The target is a rhodanese domain-containing protein from Entamoeba.

Target sequence: MSCMSIIPSRLDYINCKDVVELITSNSNKKRFIIIDVRGNDVGDLVIHTAINIPSPNFKETATSLASIYKDYDLIIIHCMMSQTRGPTCAMILNECFKKEKYKESHVQIRILRGGFERFYSEYGERRELFDVVH

Starting nanobody, numbered sequentially along the chain: EVQLVESGGRLVRTGGSLRLSCAASGSTSRIVIMGWFRQAPGKEREVVALIDADFGSTWHADFVKGRFTISRDNAKNTVYLQMNSLKPEDTAVYYCAAKLPAAINWYWGQGTQVTVSS

Folding the sequences together gives this model.
Amino acid sequence: MSCMSIIPSRLDYINCKDVVELITSNSNKKRFIIIDVRGNDVGDLVIHTAINIPSPNFKETATSLASIYKDYDLIIIHCMMSQTRGPTCAMILNECFKKEKYKESHVQIRILRGGFERFYSEYGERRELFDVVH
Amino acid sequence: EVQLVESGGRLVRTGGSLRLSCAASGSTSRIVIMGWFRQAPGKEREVVALIDADFGSTWHADFVKGRFTISRDNAKNTVYLQMNSLKPEDTAVYYCAAKLPAAINWYWGQGTQVTVSS
Repeated sequence: MSCMSIIPSRLDYINCKDVVELITSNSNKKRFIIIDVRGNDVGDLVIHTAINIPSPNFKETATSLASIYKDYDLIIIHCMMSQTRGPTCAMILNECFKKEKYKESHVQIRILRGGFERFYSEYGERRELFDVVH
Repeated sequence: EVQLVESGGRLVRTGGSLRLSCAASGSTSRIVIMGWFRQAPGKEREVVALIDADFGSTWHADFVKGRFTISRDNAKNTVYLQMNSLKPEDTAVYYCAAKLPAAINWYWGQGTQVTVSS
């Protein structure tokens, strides 16, 4: 049975413009969290509201993240370019949600296409879309 | 920036109960996750329980499931750890922790000592 046809896949990509809508207007009132999995390449900025959980620590954290975010609408995951670390962490989290105890959960996992690099390239002049790293 | 102050740690007997409190103050930045970690002598710090600050969903480590319960007040700046059926292996310094947006590291409290005697 294809998960895409009856039980839609939790895992997909999301474009920068849709993340901007979430952190500004959020017209559909989605419950979301942004998880930035950059490590030592995290610079001075993260996307507004994002928490940083470096990818080396993600596997040991994923079980707790699934539990605390199971009732959210969206979990957005990204690294610098979303080519390796971001997709890997998203897949780890997706595997957690395949467990029977999450059958009632409808949370979707989205990888930010292009990662922080593309987001900054497209929206870097809009300072309200970023938080300064501490 | 954020200050975390734990209280409530003390000596208790095996089978006893204890409630830890952690008050967050300081910066106006929104806390995303709060929780409790512990560190026994000679061991690495380990996560005990976490709570989502916005929605209140919780997670408890398997070694405390059914015995410990994390909770928060309505203001979402104070968390509690109700510890029941305490065992000698629960002896540790318990640390409150908070994860904020844009923070590379967890913020930590000073720790509060819990000692469970036979």

All structures and binding changes described here are computational predictions, not experimental observations.

The first variant carries P101->T in the nanobody's CDR3, where proline rests against target T49. Predicted affinity increases, and this becomes the running best. Threonine keeps the same contact, so the contacts do not explain the gain, although removing the proline ring may let the loop settle more comfortably.

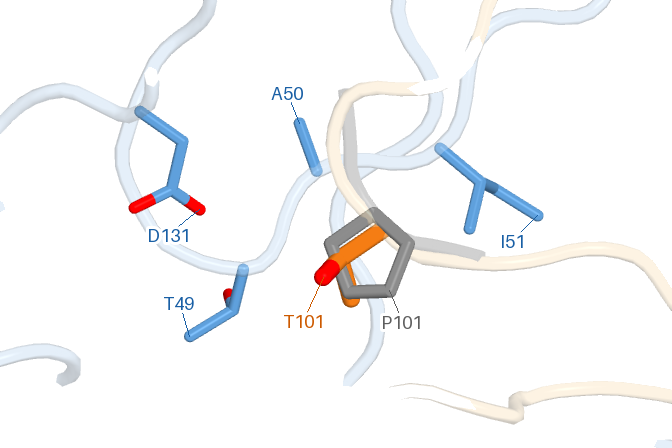
P101->T near target T49, A50, I51 and D131, with the old side chain in gray, the new one in orange and target residues in blue. The close-ups each come from a single predicted structure, whose polar contacts are dashed; the description keeps to bonds found in a majority of the models.

The next variant combines S29->D and V32->A in CDR1 with I104->L in CDR3. S29 has no steady partner, V32 lies against target I51, and I104 meets target V42 and V133. The result is a predicted gain, and all three mutations are kept. D29 makes no lasting contact, A32 only grazes target I51 and Y69, and L104 retains both valines. Leucine may fit that hydrophobic patch better, but no single mutation can be credited.

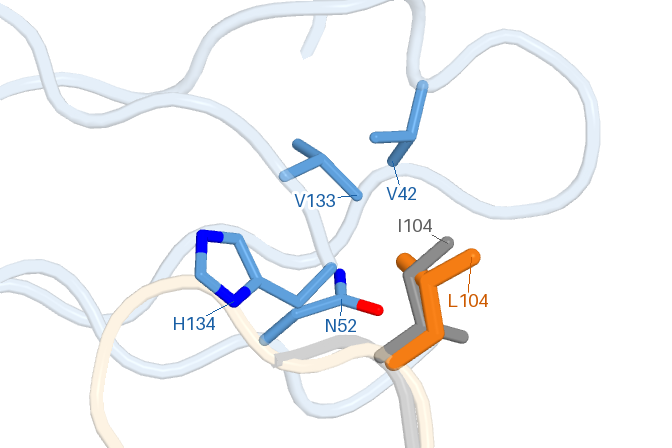
I104->L beside target V42, N52, V133 and H134.

In CDR2, L50->W is paired with T58->L. L50 lightly brushes target S64 and I68, while T58 hydrogen-bonds through its backbone to target S67. The pair is predicted to be strongly damaging and is dropped. W50 presses against S64 and I68 and hydrogen-bonds to S64, and L58 preserves the backbone bond. Added contacts need not mean a better fit: the bulky indole may be hard to accommodate beside this target helix.

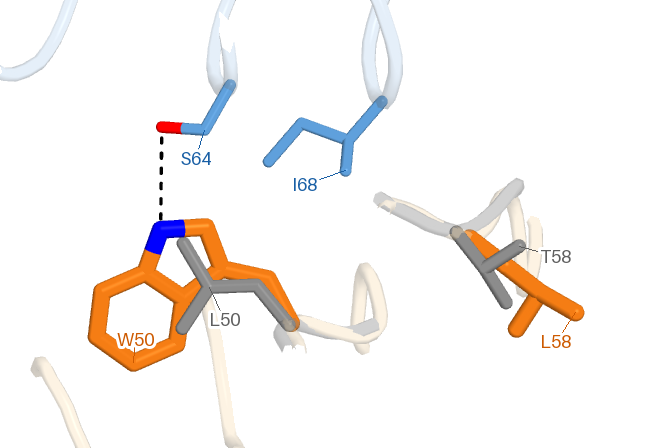
L50->W and T58->L with target S64 and I68.

Another CDR2 variant introduces L50->M, S57->R and W59->M. The original residues all face the same target helix, with L50 skimming it, S57 against I68, and W59 across S64 and S67. A large predicted loss leaves the running best unchanged. The variant cannot be placed reliably on the target, so its contacts are unknown. Losing the broad tryptophan surface or crowding position 57 could each contribute.

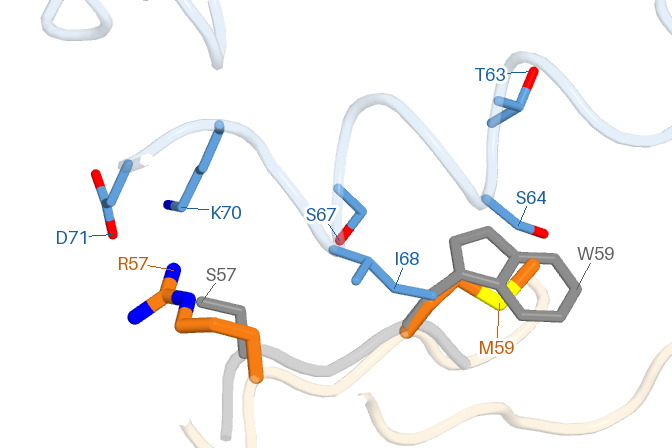
S57->R and W59->M near target T63, S64, S67, I68, K70 and D71.

T58->R, W59->F and L104->D are tried together. T58 supplies the backbone bond to target S67, W59 covers S64 and S67, and L104 sits on target V42 and V133. Predicted affinity decreases sharply, and none is retained. R58 keeps the bond and F59 contacts target T63, S64 and S67, but D104 holds only V133. A carboxylate on a hydrophobic patch is a plausible cost, since it sheds water without gaining a charged partner, though the smaller ring at 59 may also matter.

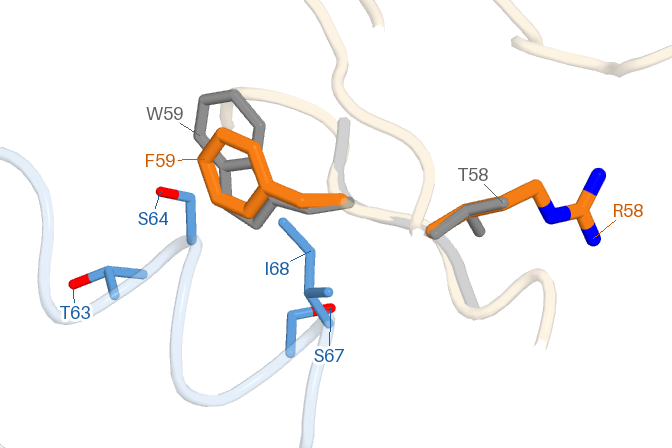
W59->F and T58->R alongside target T63, S64, S67 and I68.

W59->F is next combined with A102->F. While W59 lies on target S64 and S67, A102 in CDR3 forms backbone-to-backbone hydrogen bonds with target A50 and H134 and nestles against D131. This variant is predicted to destabilize the complex greatly and is set aside. F59 still reaches both serines, but F102 loses A50 and D131, engaging only H134. A large side chain probably keeps this stretch of backbone from seating closely, although its effect is not separated from that of F59.

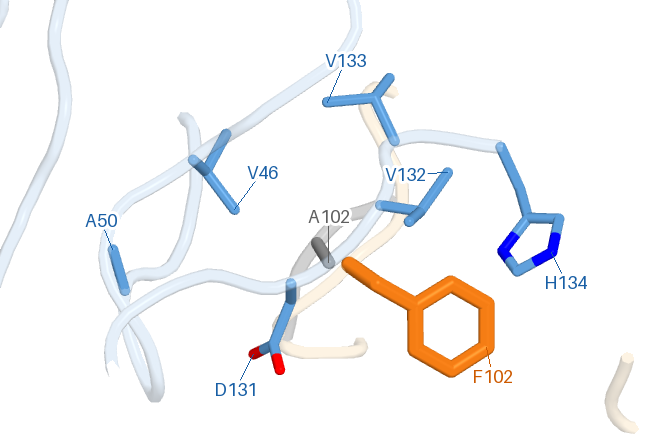
A102->F among target V46, A50, D131, V132, V133 and H134.

The following variant makes F55->E, T58->H and W59->Y in CDR2. F55 leans on target R31 and Y72, while T58 and W59 hold the helix around target S67. The combination gives a predicted loss, so the running best stands. E55 forms a salt bridge with R31 but gives up Y72, H58 keeps the backbone bond, and Y59 touches target T63, S64 and S67. The new charge pair may not repay the aromatic surface removed at 55 and 59.

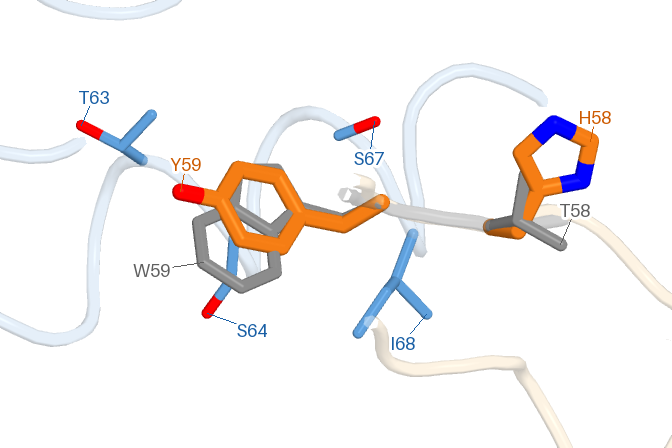
W59->Y and T58->H beside target T63, S64, S67 and I68.

R30->N and A32->V in CDR1 are then joined by W59->T. R30 has no consistent target contact, A32 just reaches target I51 and Y69, and W59 spans target S64 and S67. These mutations are predicted to be highly damaging and are discarded. N30 remains unengaged, V32 regains the starting design's contact with I51, and T59 meets S64 and I68 but not S67. Every variant replacing W59 has fared worse, which suggests that its wide ring matters, though it is never changed alone.

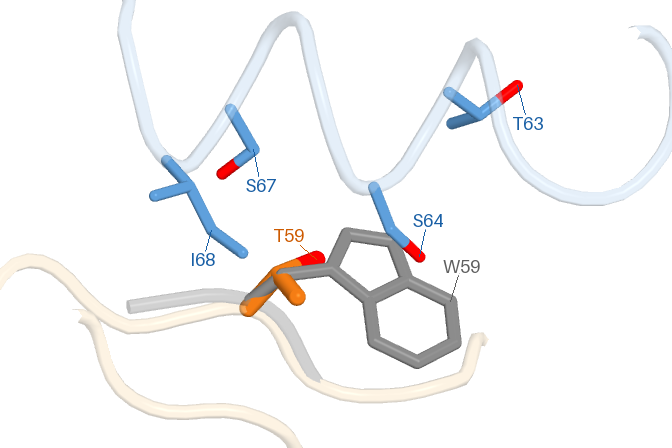
W59->T with target T63, S64, S67 and I68.

A further variant brings together F55->D, K99->W and L104->Q. F55 contacts target R31 and Y72, K99 in CDR3 hydrogen-bonds to the backbone of target N52, and L104 covers target V42 and V133. There is a large predicted loss, and the running best is unchanged. No dependable binding arrangement emerges. On chemical grounds, two hydrophobic contacts turn polar while lysine's flexible hydrogen-bond donor disappears, and any of these could be responsible.

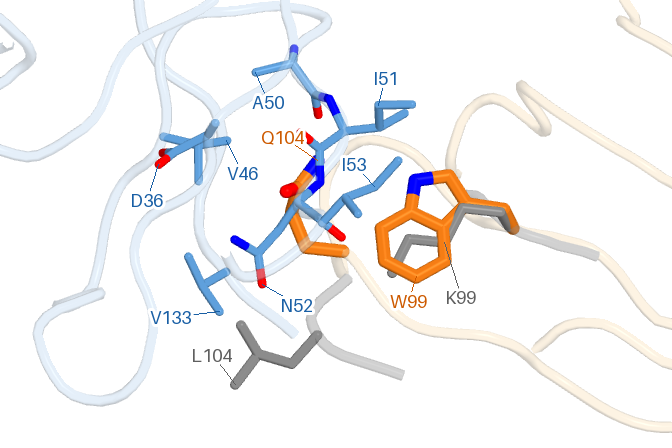
L104->Q and K99->W, overlaid on the earlier design's pose, near target V46, A50, I51, N52 and V133.

A32->W, F55->Q and K99->V come next. They alter the faint contact of A32 with target I51 and Y69, the packing of F55 against target R31 and Y72, and the bond from K99 to target N52. Predicted affinity decreases steeply, and the variant is rejected. Again the modelled pose is too uncertain to read. Valine cannot make lysine's side-chain hydrogen bond, glutamine lacks the aromatic ring, and tryptophan may be too large for position 32.

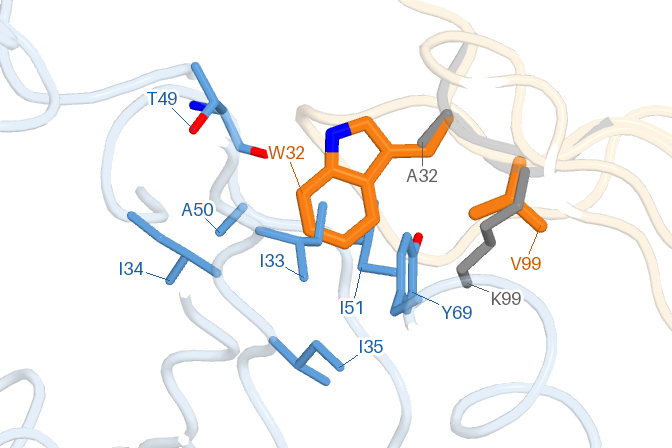
A32->W and K99->V, superimposed on the earlier design's pose, with target residues including T49, A50, I51 and Y69.

The next mutations are L50->T, F55->R and T101->I. In the running best, L50 grazes target S64 and I68, F55 lies against R31 and Y72, and T101 touches T49 and A50. The set is predicted to destabilize the complex markedly and is not kept. T50 hydrogen-bonds to S64, I101 retains only T49, and R55 loses Y72 while bringing its positive charge close to R31. Binder D52 also loses Y72, as binder D54 picks up both Y72 and R31. Charge repulsion and this rearrangement are likely contributors.

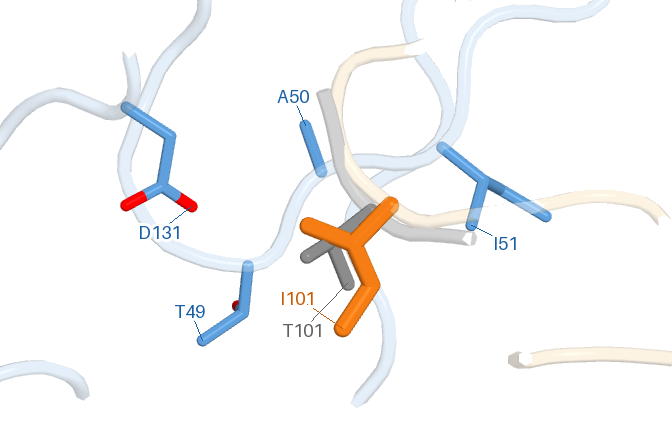
T101->I near target T49, A50, I51 and D131.

R30->T alone changes a CDR1 residue with no steady target partner. It is predicted to be tolerated, with essentially no change, and the running best keeps R30. T30 is likewise unengaged, which probably explains the indifference. A hydrogen bond appears between binder Y107 and target H134 without evident benefit.

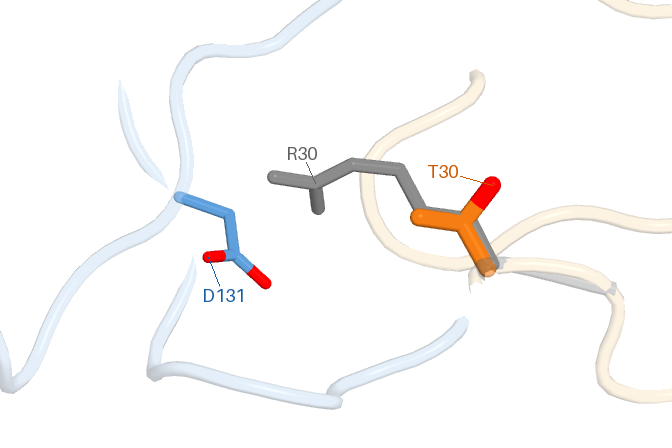
R30->T shown with target D131.

D52->L replaces a CDR2 aspartate that both touches and hydrogen-bonds to target Y72. This single mutation produces a large predicted loss, so D52 stays. Leucine contacts target I68, Y69 and Y72 but cannot form the hydrogen bond. The site appears to need a small polar partner for the tyrosine more than it needs extra hydrophobic contact.

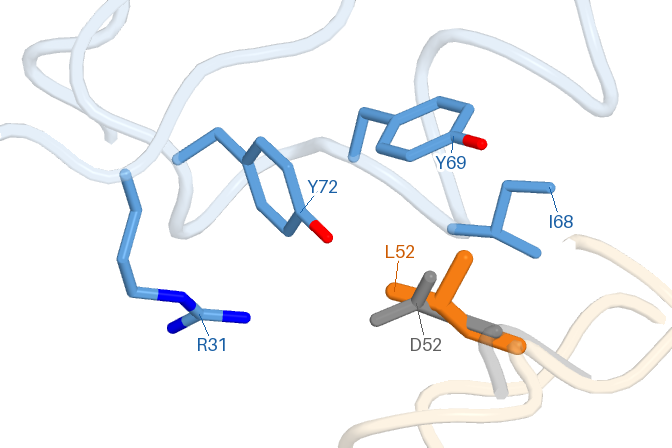
D52->L among target R31, I68, Y69 and Y72.

In the same loop, D54->P is paired with S57->G. D54 makes only glancing contact with target Y72, and S57 rests on target I68. The pair is predicted to be advantageous and enters the running best. P54 and G57 only brush those same partners, while binder D52 gains contact with target Y69. Proline restricts the backbone and glycine permits tight turns, so together they may improve the loop's shape, though their separate effects are unknown.

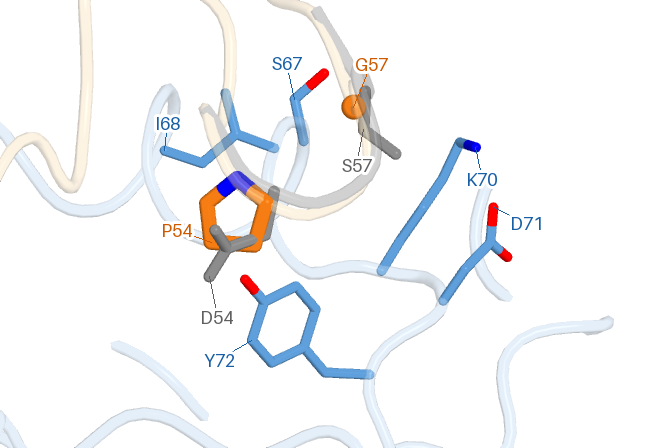
D54->P and S57->G beside target S67, I68, K70, D71 and Y72.

I33->V shortens a CDR1 side chain that sits against target I68. Predicted affinity is about the same, and I33 is retained. Valine still reaches I68, suggesting that either branched hydrophobic residue can serve.

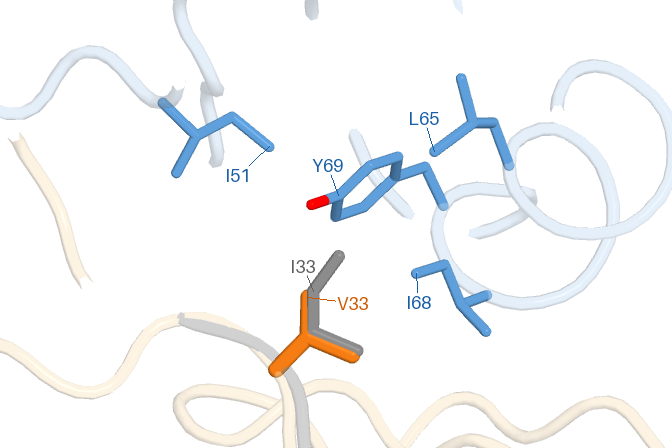
Binder I33->V near target I51, L65, I68 and Y69.

The best design overall carries S29->D, V32->A, D54->P, S57->G, P101->T and I104->L. It shows a large predicted gain over the start, with a confidently modelled interface.

Final sequence: EVQLVESGGRLVRTGGSLRLSCAASGSTDRIAIMGWFRQAPGKEREVVALIDAPFGGTWHADFVKGRFTISRDNAKNTVYLQMNSLKPEDTAVYYCAAKLTAALNWYWGQGTQVTVSS

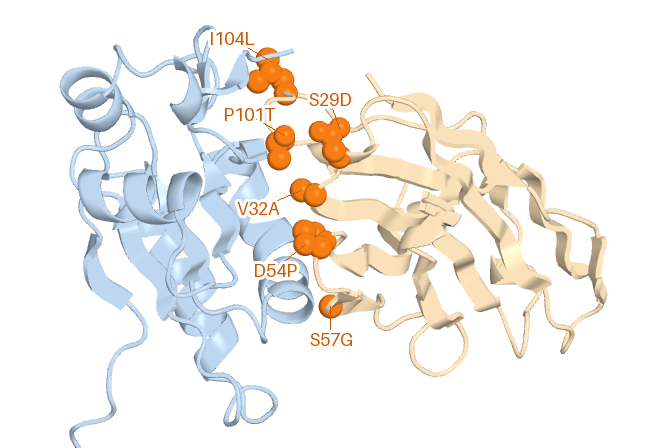
The final complex, with the target in pale blue, the nanobody in pale orange and side chains that differ from the start as orange spheres.

For this target, the predictions favor a binder that holds two neighboring surfaces. Around the target helix bearing S64, S67 and I68, they favor a broad tryptophan at binder position 59 and a branched hydrophobic residue at 33, while position 58 bonds through its backbone. Near target Y72 and R31, they favor a hydrogen-bonding aspartate at 52 and an aromatic ring at 55, in a loop with proline at 54 and glycine at 57. On the other surface, the preferred CDR3 has lysine at 99 to reach the backbone of target N52, threonine rather than proline at 101, a small residue at 102 for backbone pairing with target A50 and H134, and an aliphatic residue at 104 for target V42 and V133.

The clearest thing to avoid is trading the hydrogen bond at binder position 52 for hydrophobic bulk. With less certainty, because the mutations come in groups, the predictions also disfavor replacing L50, W59 or K99, enlarging A102, and putting polar or charged residues at 55 or 104, including a positive charge beside target R31.